Biochemist: The starting design is an antibody Fv against a glutaredoxin domain-containing protein from Pseudomonadaceae.

The target sequence: MSDNYLYQKDGCPFAAKASQLLDRHGITYRVHVFADETEERMFKEEQGVSTTPQIFLDGQRIGGYDELAAHFGEQPEPV

The starting design: VH: QVQLQESGPGLVKPSETLSLTCTVSGFSVSYSALHWVRQAPGKGLEWLGVIDVRGKTDYNTPFTSRLTISVDTSKNQFSLKLSSVTAADTAVYYCARETFLPLAHWGQGTLVTVSS VL: EIVLTQSPDFQSVTPKEKVTITCRASQSVRTSLHWYQQKPDQSPKLLIKHASTLLSGIPSRFSGSGSGTDFTLTINSLEAEDAATYYCQQSRSFPFTFGQGTKLEIK

Computed backbone of the complex, before any changes:
Amino acid sequence: MSDNYLYQKDGCPFAAKASQLLDRHGITYRVHVFADETEERMFKEEQGVSTTPQIFLDGQRIGGYDELAAHFGEQPEPV
Amino acid sequence: QVQLQESGPGLVKPSETLSLTCTVSGFSVSYSALHWVRQAPGKGLEWLGVIDVRGKTDYNTPFTSRLTISVDTSKNQFSLKLSSVTAADTAVYYCARETFLPLAHWGQGTLVTVSS
Amino acid sequence: EIVLTQSPDFQSVTPKEKVTITCRASQSVRTSLHWYQQKPDQSPKLLIKHASTLLSGIPSRFSGSGSGTDFTLTINSLEAEDAATYYCQQSRSFPFTFGQGTKLEIK
């Protein structure tokens, strides 16, 4: 699915939780892992966000893991 | 510095399999969606397909039965195999990296000629 | 599949002129439309992402506009080095598709 994305740094526990949540809800999505801190910083600046991961569904930015959990009406799990 | 470089035979006989490898540096092949695009001589760009970081592939419709894109993480490479080639498959083949920037990093391209 | 149709196919232009290239999508791509420049014997180079966002290092004479189905690439004062073929590309849905290209030559 070209409009569902998860942008993350490698090894992020919040990103792992976001992936589990997306998978559990049967959402098809694509993952981009930042190559380094420079690439992550460019992404944050372009998107106007202070944290990663960031999830996009159907072209709309949902936010991070906590926002994704809220999107499905669920409580975020601790990492 | 992100770099991509295509390699493979420049000449392939009709009905055989075209096989190309893209060697990357400056990032891991497991971190990005990786694309193949081709351009027949004097023609426009044609998107072939993609493999994402989870190994899922999506192929352009005319190629779904002939195209395989795969990744070798140990060599930091990804590859294209196109079976049953004809003269219509003669083209420059590019590998490209997708980030939050659409196809921002491209290889130099490699010409593959399909001829007897 | 989303078909992108560019206009014109070819244009011979004088330096300093304003050049306008259009891209029409067969269905809405929202703002998931990108522009590339390709010079002879070179790889495509991304100029503009998401309809209107100019990439770092691209001269400010380039601009993009549009959303939905109708998009425009503008070169406000053409320079000789801008002679190239220009492609639009959509990333709204798979398969990704390119327009057929617009070749600009210098008179």

How does it sit on the target?

Structural biologist: The structures and effects here all come from a structure prediction model and its rating of the interface, without experimental confirmation. I number the antibody's heavy chain (HC) and light chain (LC) sequentially, each from its first residue.

HC Tyr31, Val53, Glu98 and Thr99 line the target strand running from Arg30 to Val33. HC Phe100 lies against target Tyr7 and the helix bearing Met42, Phe43 and Glu46. Basic side chains pair with the target's acids: HC Arg54 with Asp23, HC Arg97 with Glu39, LC Lys49 with Glu46, LC Arg30 with Asp58, and LC Arg92 with Asp3 and Asp58. Each variant is compared with the parent sequence, meaning the best design so far.

Biochemist: What does HC Phe100 to Leu do?

Structural biologist: It is predicted to diminish binding. This CDR-H3 ring rests on target Tyr7, Met42, Phe43 and Glu46, and the leucine variant cannot be placed reliably. Leucine is also hydrophobic, so the patch may need the broad, flat face of an aromatic ring.

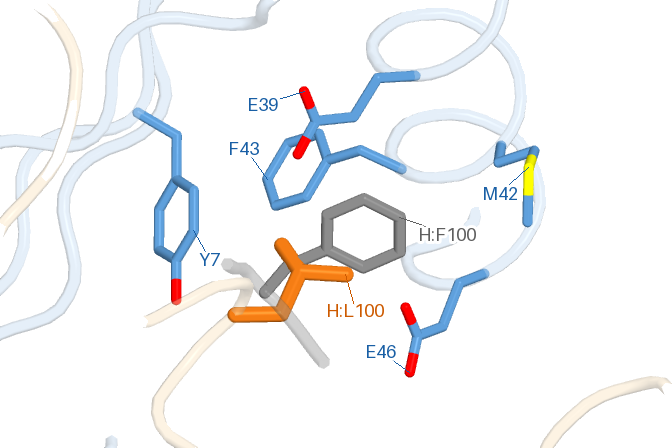
HC Phe100 to Leu, with the old side chain gray, the new one orange, and target Tyr7, Glu39, Met42, Phe43 and Glu46 blue. These views use one predicted model apiece and draw its polar contacts as dashes; only those that persist from model to model count as bonds in the text.

Biochemist: And HC Arg54 to Gln, in CDR-H2?

Structural biologist: Predicted affinity falls. The arginine forms a salt bridge with target Asp23, hydrogen-bonds to Tyr29 and leans on Tyr29 and Val31. With glutamine, the binding arrangement is uncertain. An amide can hydrogen-bond but is neutral, which suggests that positive charge matters here.

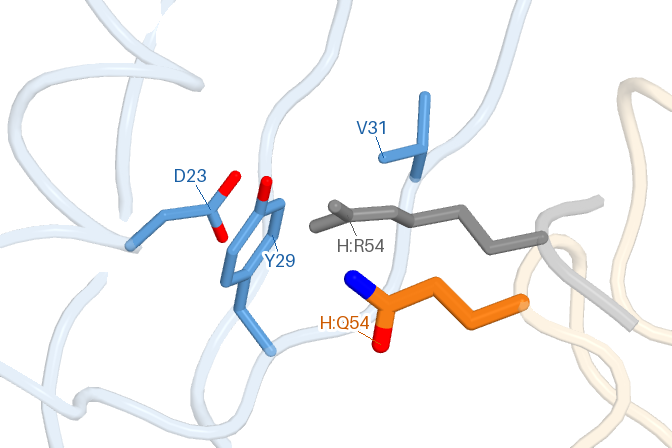
HC Arg54 to Gln, with target Asp23, Tyr29 and Val31.

Biochemist: How about HC His35 to Asp?

Structural biologist: That variant is inferior by the score. This CDR-H1 histidine has no lasting contact with the target, and the variant yields no dependable structure, so contacts don't explain the result.

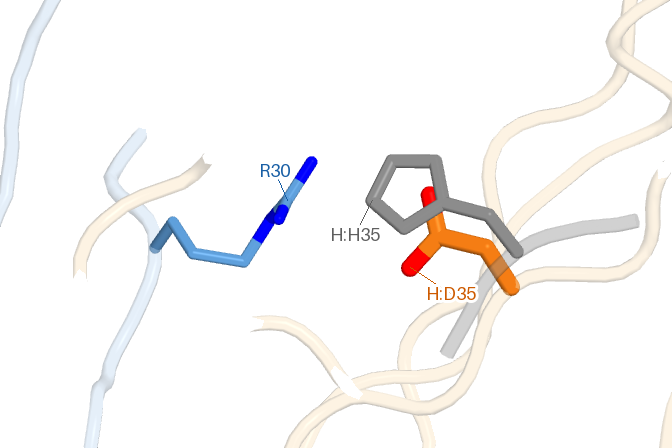
HC His35 to Asp, shown with target Arg30.

Biochemist: What happens with HC Ala33 to Pro, in the same loop?

Structural biologist: Predicted affinity rises, and this becomes the parent sequence. Alanine only grazes target Arg30, whereas proline sits against it. Its compact ring plausibly fills a little space and stiffens the loop. The gain comes despite HC Phe100 losing its packing with target Glu46, and LC Phe94 with target Ser2.

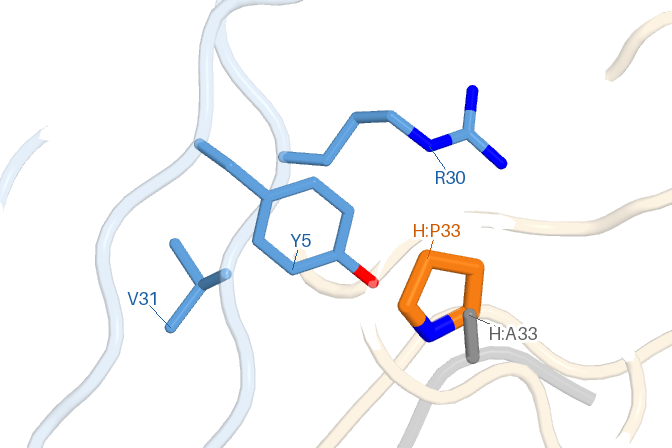
HC Ala33 to Pro, with target Tyr5, Arg30 and Val31.

Biochemist: On that parent sequence, how does HC Tyr31 to Val fare?

Structural biologist: It is expected to reduce affinity sharply. The CDR-H1 tyrosine hydrogen-bonds to target Asp10 and covers Asp10, Val33 and Ala35, while its backbone bonds to that of Val33. The model cannot settle the valine variant on the target. A short side chain without a hydroxyl probably loses both reach and the Asp10 bond.

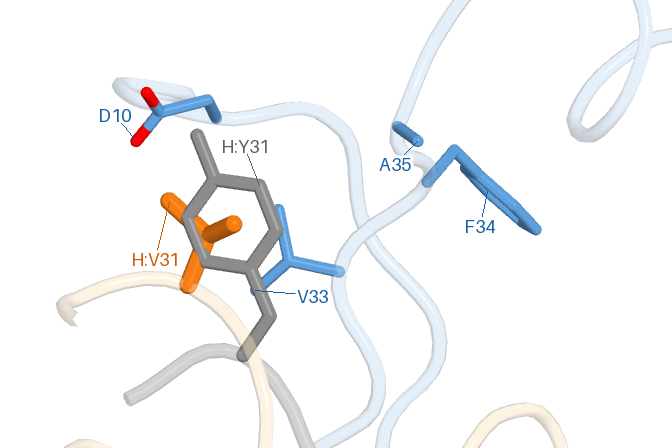
HC Tyr31 to Val, with target Asp10, Val33, Phe34 and Ala35.

Biochemist: What about LC Thr53 to Asp, in CDR-L2?

Structural biologist: Predicted affinity falls steeply. The threonine merely brushes target Glu46, and the variant has no trustworthy placement. My inference is repulsion between the new carboxylate and that glutamate: even a marginal contact can restrict which charge fits.

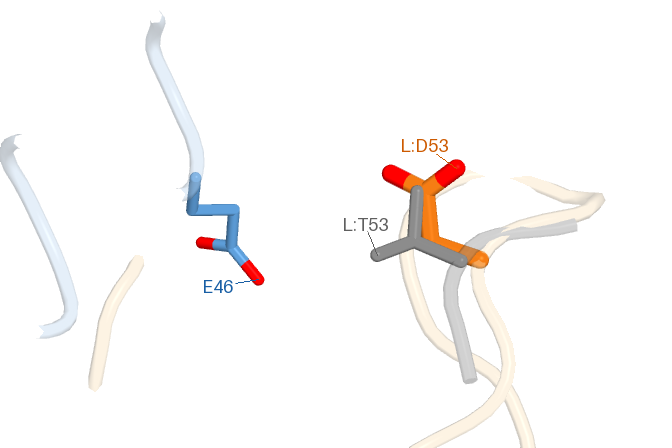
LC Thr53 to Asp, shown with target Glu46.

Biochemist: And LC Arg30 to Ala?

Structural biologist: The swap is predicted to diminish binding. In the parent sequence, this CDR-L1 arginine forms salt bridges with target Asp3 and Asp58, both in loops. Alanine keeps no stable contact. HC Phe100 picks up packing against target Gln47, but that apparently cannot replace the charge pairing.

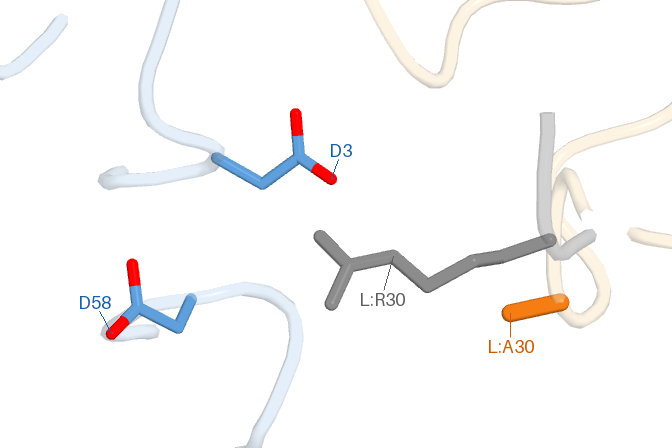
LC Arg30 to Ala, with target Asp3 and Asp58.

Biochemist: How does HC Phe100 to Val compare with the parent sequence?

Structural biologist: It is far inferior by the score. With HC Pro33 present, the phenylalanine lies against target Tyr5, Tyr7 and Phe56, and its backbone hydrogen-bonds to Tyr7. Valine leaves the complex poorly defined. As with leucine, an aliphatic side chain seems a poor substitute among these aromatic rings.

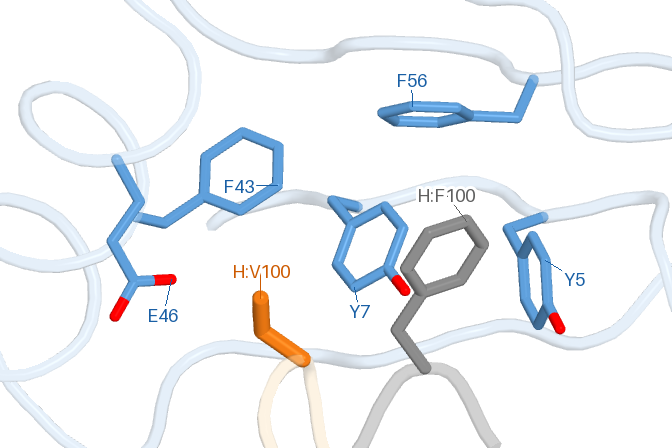
HC Phe100 to Val, with target Tyr5, Tyr7, Phe43, Glu46 and Phe56.

Biochemist: What does LC Arg92 to Lys do, in CDR-L3?

Structural biologist: It is expected to reduce affinity. In the current parent sequence, the arginine only skims target Met1 and Asp3, and lysine is similarly loose against Ser2 and Asp3. However, LC Arg30 loses its salt bridge to target Asp58, so the cost may be indirect even though charge is preserved.

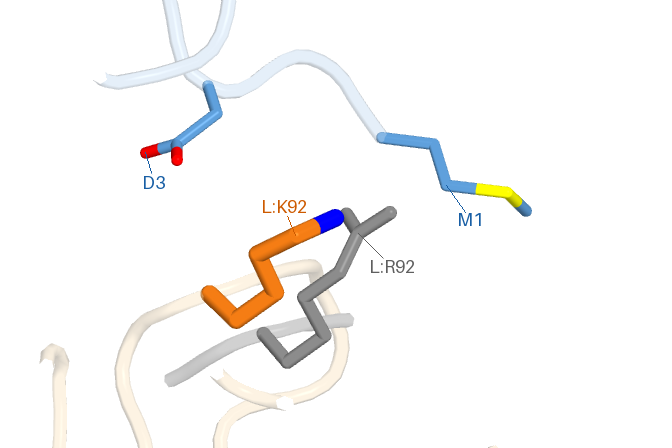
LC Arg92 to Lys, with target Met1 and Asp3.

Biochemist: And HC Arg97 to His?

Structural biologist: Predicted affinity falls a long way. This CDR-H3 arginine hydrogen-bonds to target His32 on the strand and forms a salt bridge with Glu39 on the helix. The variant's contacts cannot be read reliably, but histidine is shorter and mostly neutral, so it is unlikely to serve both partners.

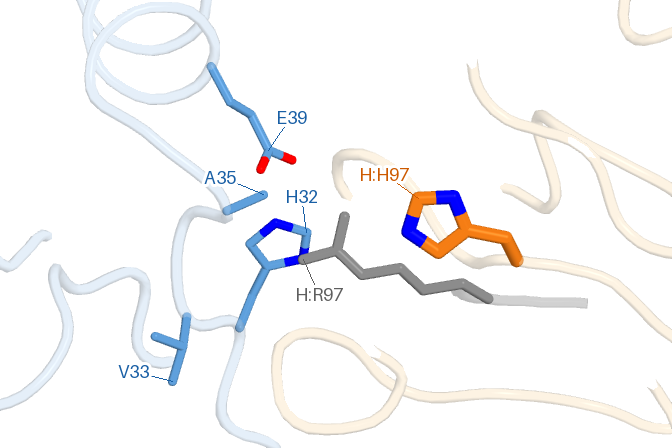
HC Arg97 to His, with target His32, Val33, Ala35 and Glu39.

Biochemist: How about LC Phe96 to Ile?

Structural biologist: That is predicted to diminish binding greatly. This CDR-L3 residue has no persistent target contact, and the variant has no convincing placement, so the contacts offer no explanation. The ring might support the loops where the two antibody chains meet.

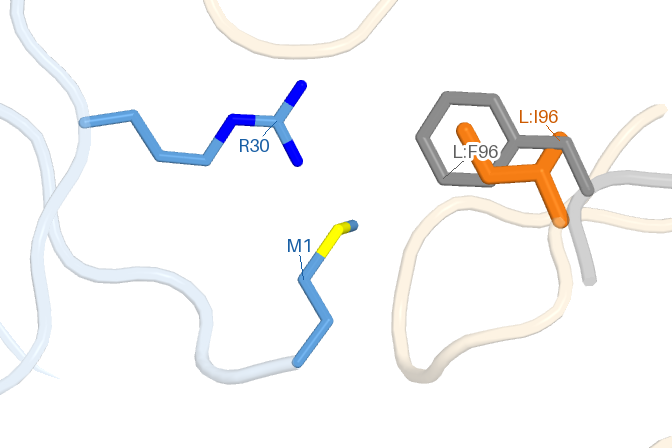
LC Phe96 to Ile, with target Met1 and Arg30.

Biochemist: What comes of HC Tyr31 to Leu?

Structural biologist: The variant is markedly inferior by the score. Tyrosine's hold on target Asp10, Val33 and Ala35 gives way to an uncertain arrangement. Leucine is larger than valine and also fares badly, suggesting that the position needs the ring, the hydroxyl or both.

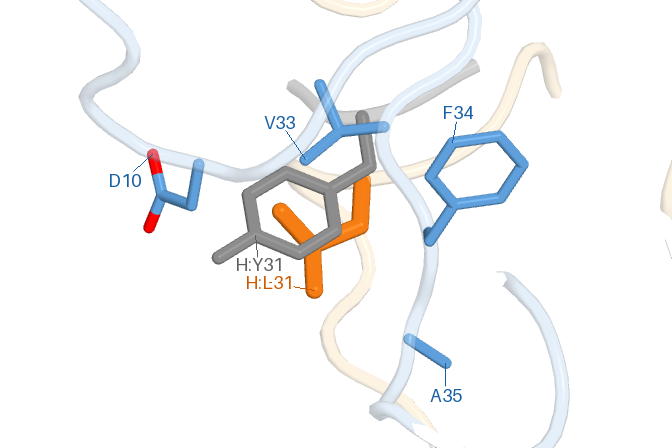
HC Tyr31 to Leu, with target Asp10, Val33, Phe34 and Ala35.

Biochemist: And HC Glu98 to Trp, in CDR-H3?

Structural biologist: It is expected to reduce affinity severely. The glutamate forms a salt bridge with target Arg30 and a hydrogen bond with Tyr5. With tryptophan, the model finds no credible fit. The swap removes the arginine's charge partner and probably crowds the site too.

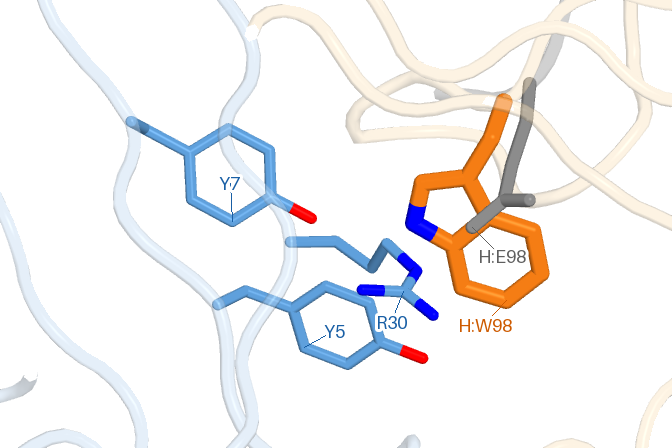
HC Glu98 to Trp, with target Tyr5, Tyr7 and Arg30.

Biochemist: What about LC Arg30 to His?

Structural biologist: Predicted affinity falls. The salt bridges to target Asp3 and Asp58 disappear, and histidine makes nothing lasting in their place. Together with the alanine variant, this suggests that these acidic loops prefer a long, positively charged partner.

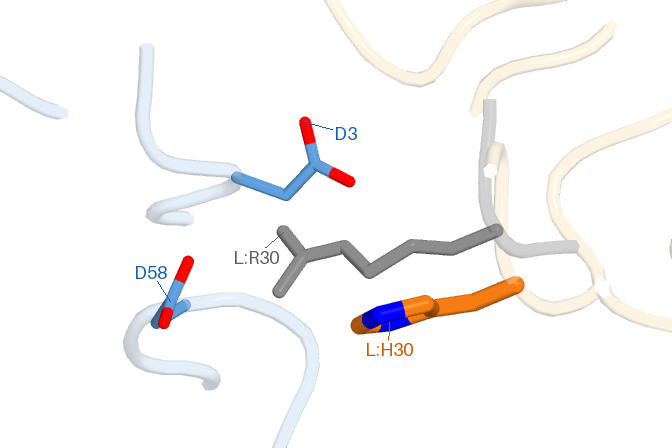
LC Arg30 to His, with target Asp3 and Asp58.

Biochemist: How does HC Pro33 to Tyr turn out?

Structural biologist: It is far inferior by the score, so proline stays. Proline nestles against target Arg30, while the tyrosine variant cannot be positioned with confidence. Comparing alanine, proline and tyrosine, I infer room for a compact ring but not a large one, though proline's backbone constraint could also matter.

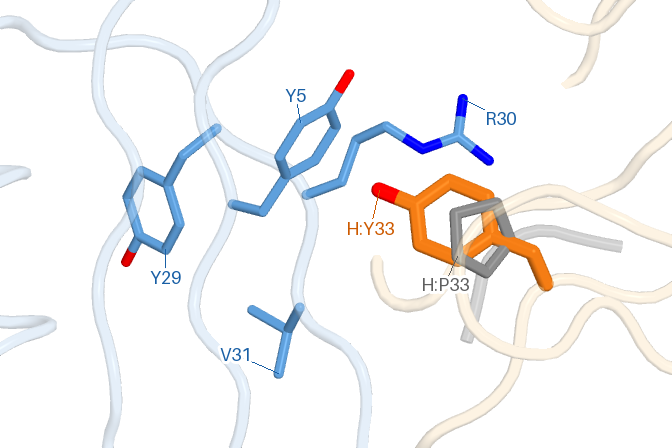
HC Pro33 to Tyr, with target Tyr5, Tyr29, Arg30 and Val31.

Biochemist: What does HC Arg97 to Phe do?

Structural biologist: The swap is predicted to diminish binding strongly. The arginine links target His32 and Glu39, and no reliable complex emerges without it. Phenylalanine's side chain offers neither charge nor hydrogen bonding. Like the histidine result, this points to a need for reach and positive charge.

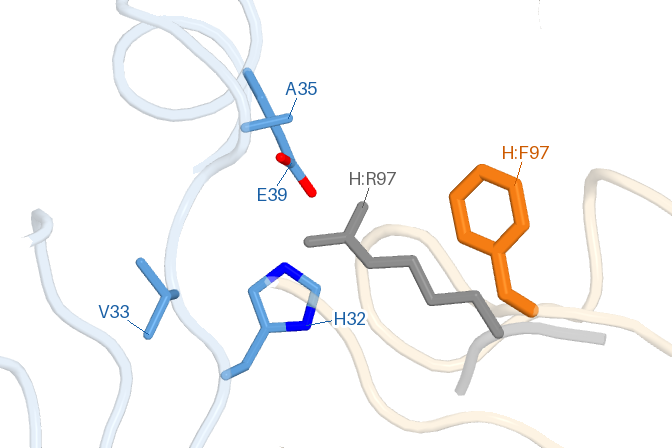
HC Arg97 to Phe, with target His32, Val33, Ala35 and Glu39.

Biochemist: And LC Phe94 to His?

Structural biologist: Predicted affinity falls sharply. This CDR-L3 phenylalanine rests against target Arg30, and the variant's placement is unresolved. A phenyl ring can favor arginine through a cation–pi interaction, and the smaller, more polar histidine is probably a weaker partner.

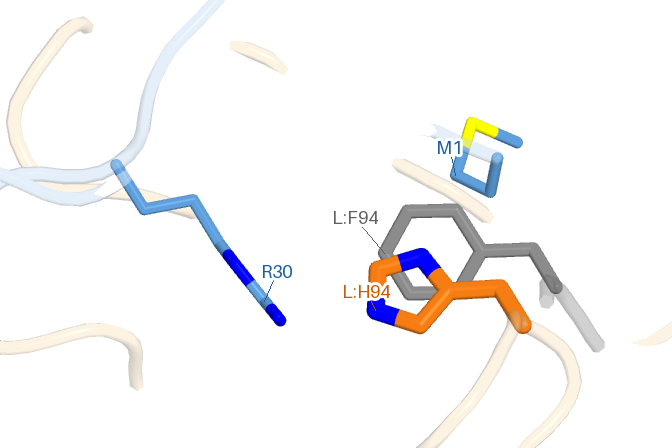
LC Phe94 to His, with target Met1 and Arg30.

Biochemist: What about HC Arg54 to Lys?

Structural biologist: It is predicted to boost binding greatly, and the swap is kept. Lysine retains the salt bridge to target Asp23, along with the hydrogen bond and packing with Tyr29. Elsewhere, LC Ser32 gains a hydrogen bond to target Asp3. Given the glutamine result, positive charge seems important, but the unchanged local contacts don't explain why lysine so outperforms arginine.

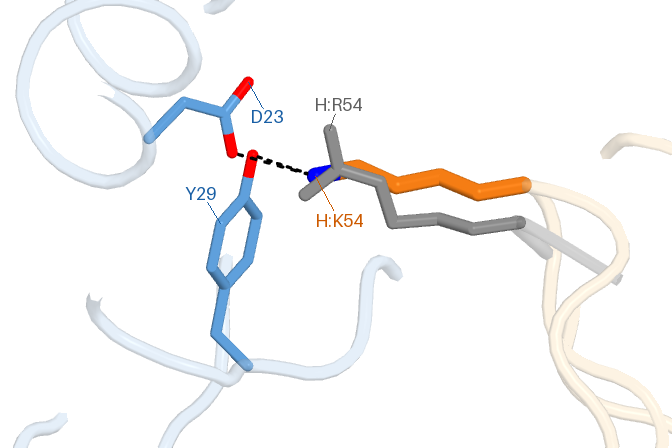
HC Arg54 to Lys, with target Asp23 and Tyr29.

Biochemist: Which design is best overall?

Structural biologist: The one carrying HC Ala33 to Pro and HC Arg54 to Lys. It is far superior to the starting design by the score, although its interface is predicted with only moderate confidence.

Its sequence: VH: QVQLQESGPGLVKPSETLSLTCTVSGFSVSYSPLHWVRQAPGKGLEWLGVIDVKGKTDYNTPFTSRLTISVDTSKNQFSLKLSSVTAADTAVYYCARETFLPLAHWGQGTLVTVSS VL: EIVLTQSPDFQSVTPKEKVTITCRASQSVRTSLHWYQQKPDQSPKLLIKHASTLLSGIPSRFSGSGSGTDFTLTINSLEAEDAATYYCQQSRSFPFTFGQGTKLEIK

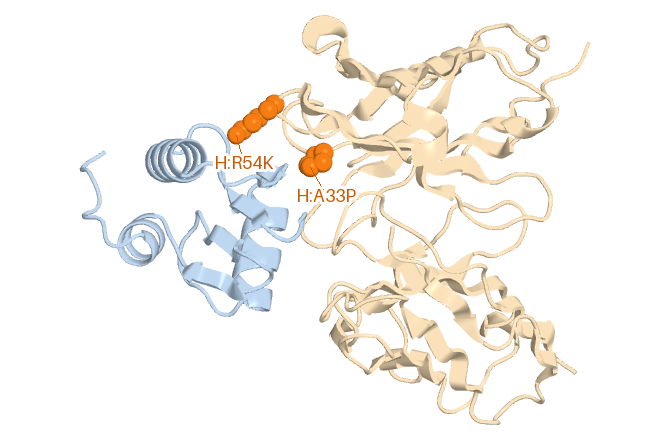
The whole final complex, with the target pale blue, the binder pale orange, and the changed side chains, HC Pro33 and HC Lys54, as orange spheres.

Biochemist: So what does this target want from a binder?

Structural biologist: The predictions favor a close fit along the target strand from Arg30 to Val33. In the final model, target Arg30 meets an acid at HC Glu98, a compact ring at HC Pro33 and an aromatic face at LC Phe94. Tyrosine is favored at HC position 31, reaching target Asp10 and Val33, and phenylalanine at HC position 100, against the patch around target Tyr7, Phe34, Met42 and Phe43.

They also favor positive charges opposite the target's acids: HC Lys54 for Asp23, HC Arg97 for Glu39, and LC Arg30 and Arg92 for the loops bearing Asp3 and Asp58. The choice of base matters, with lysine preferred at HC position 54 and arginine at LC position 92.

The predictions argue against neutralizing the salt bridges, trading the interface aromatics for smaller side chains, putting bulky rings at HC positions 33 or 98, or placing an acid near target Glu46. They also favor keeping HC His35 and LC Phe96, even though neither holds a stable contact with the target.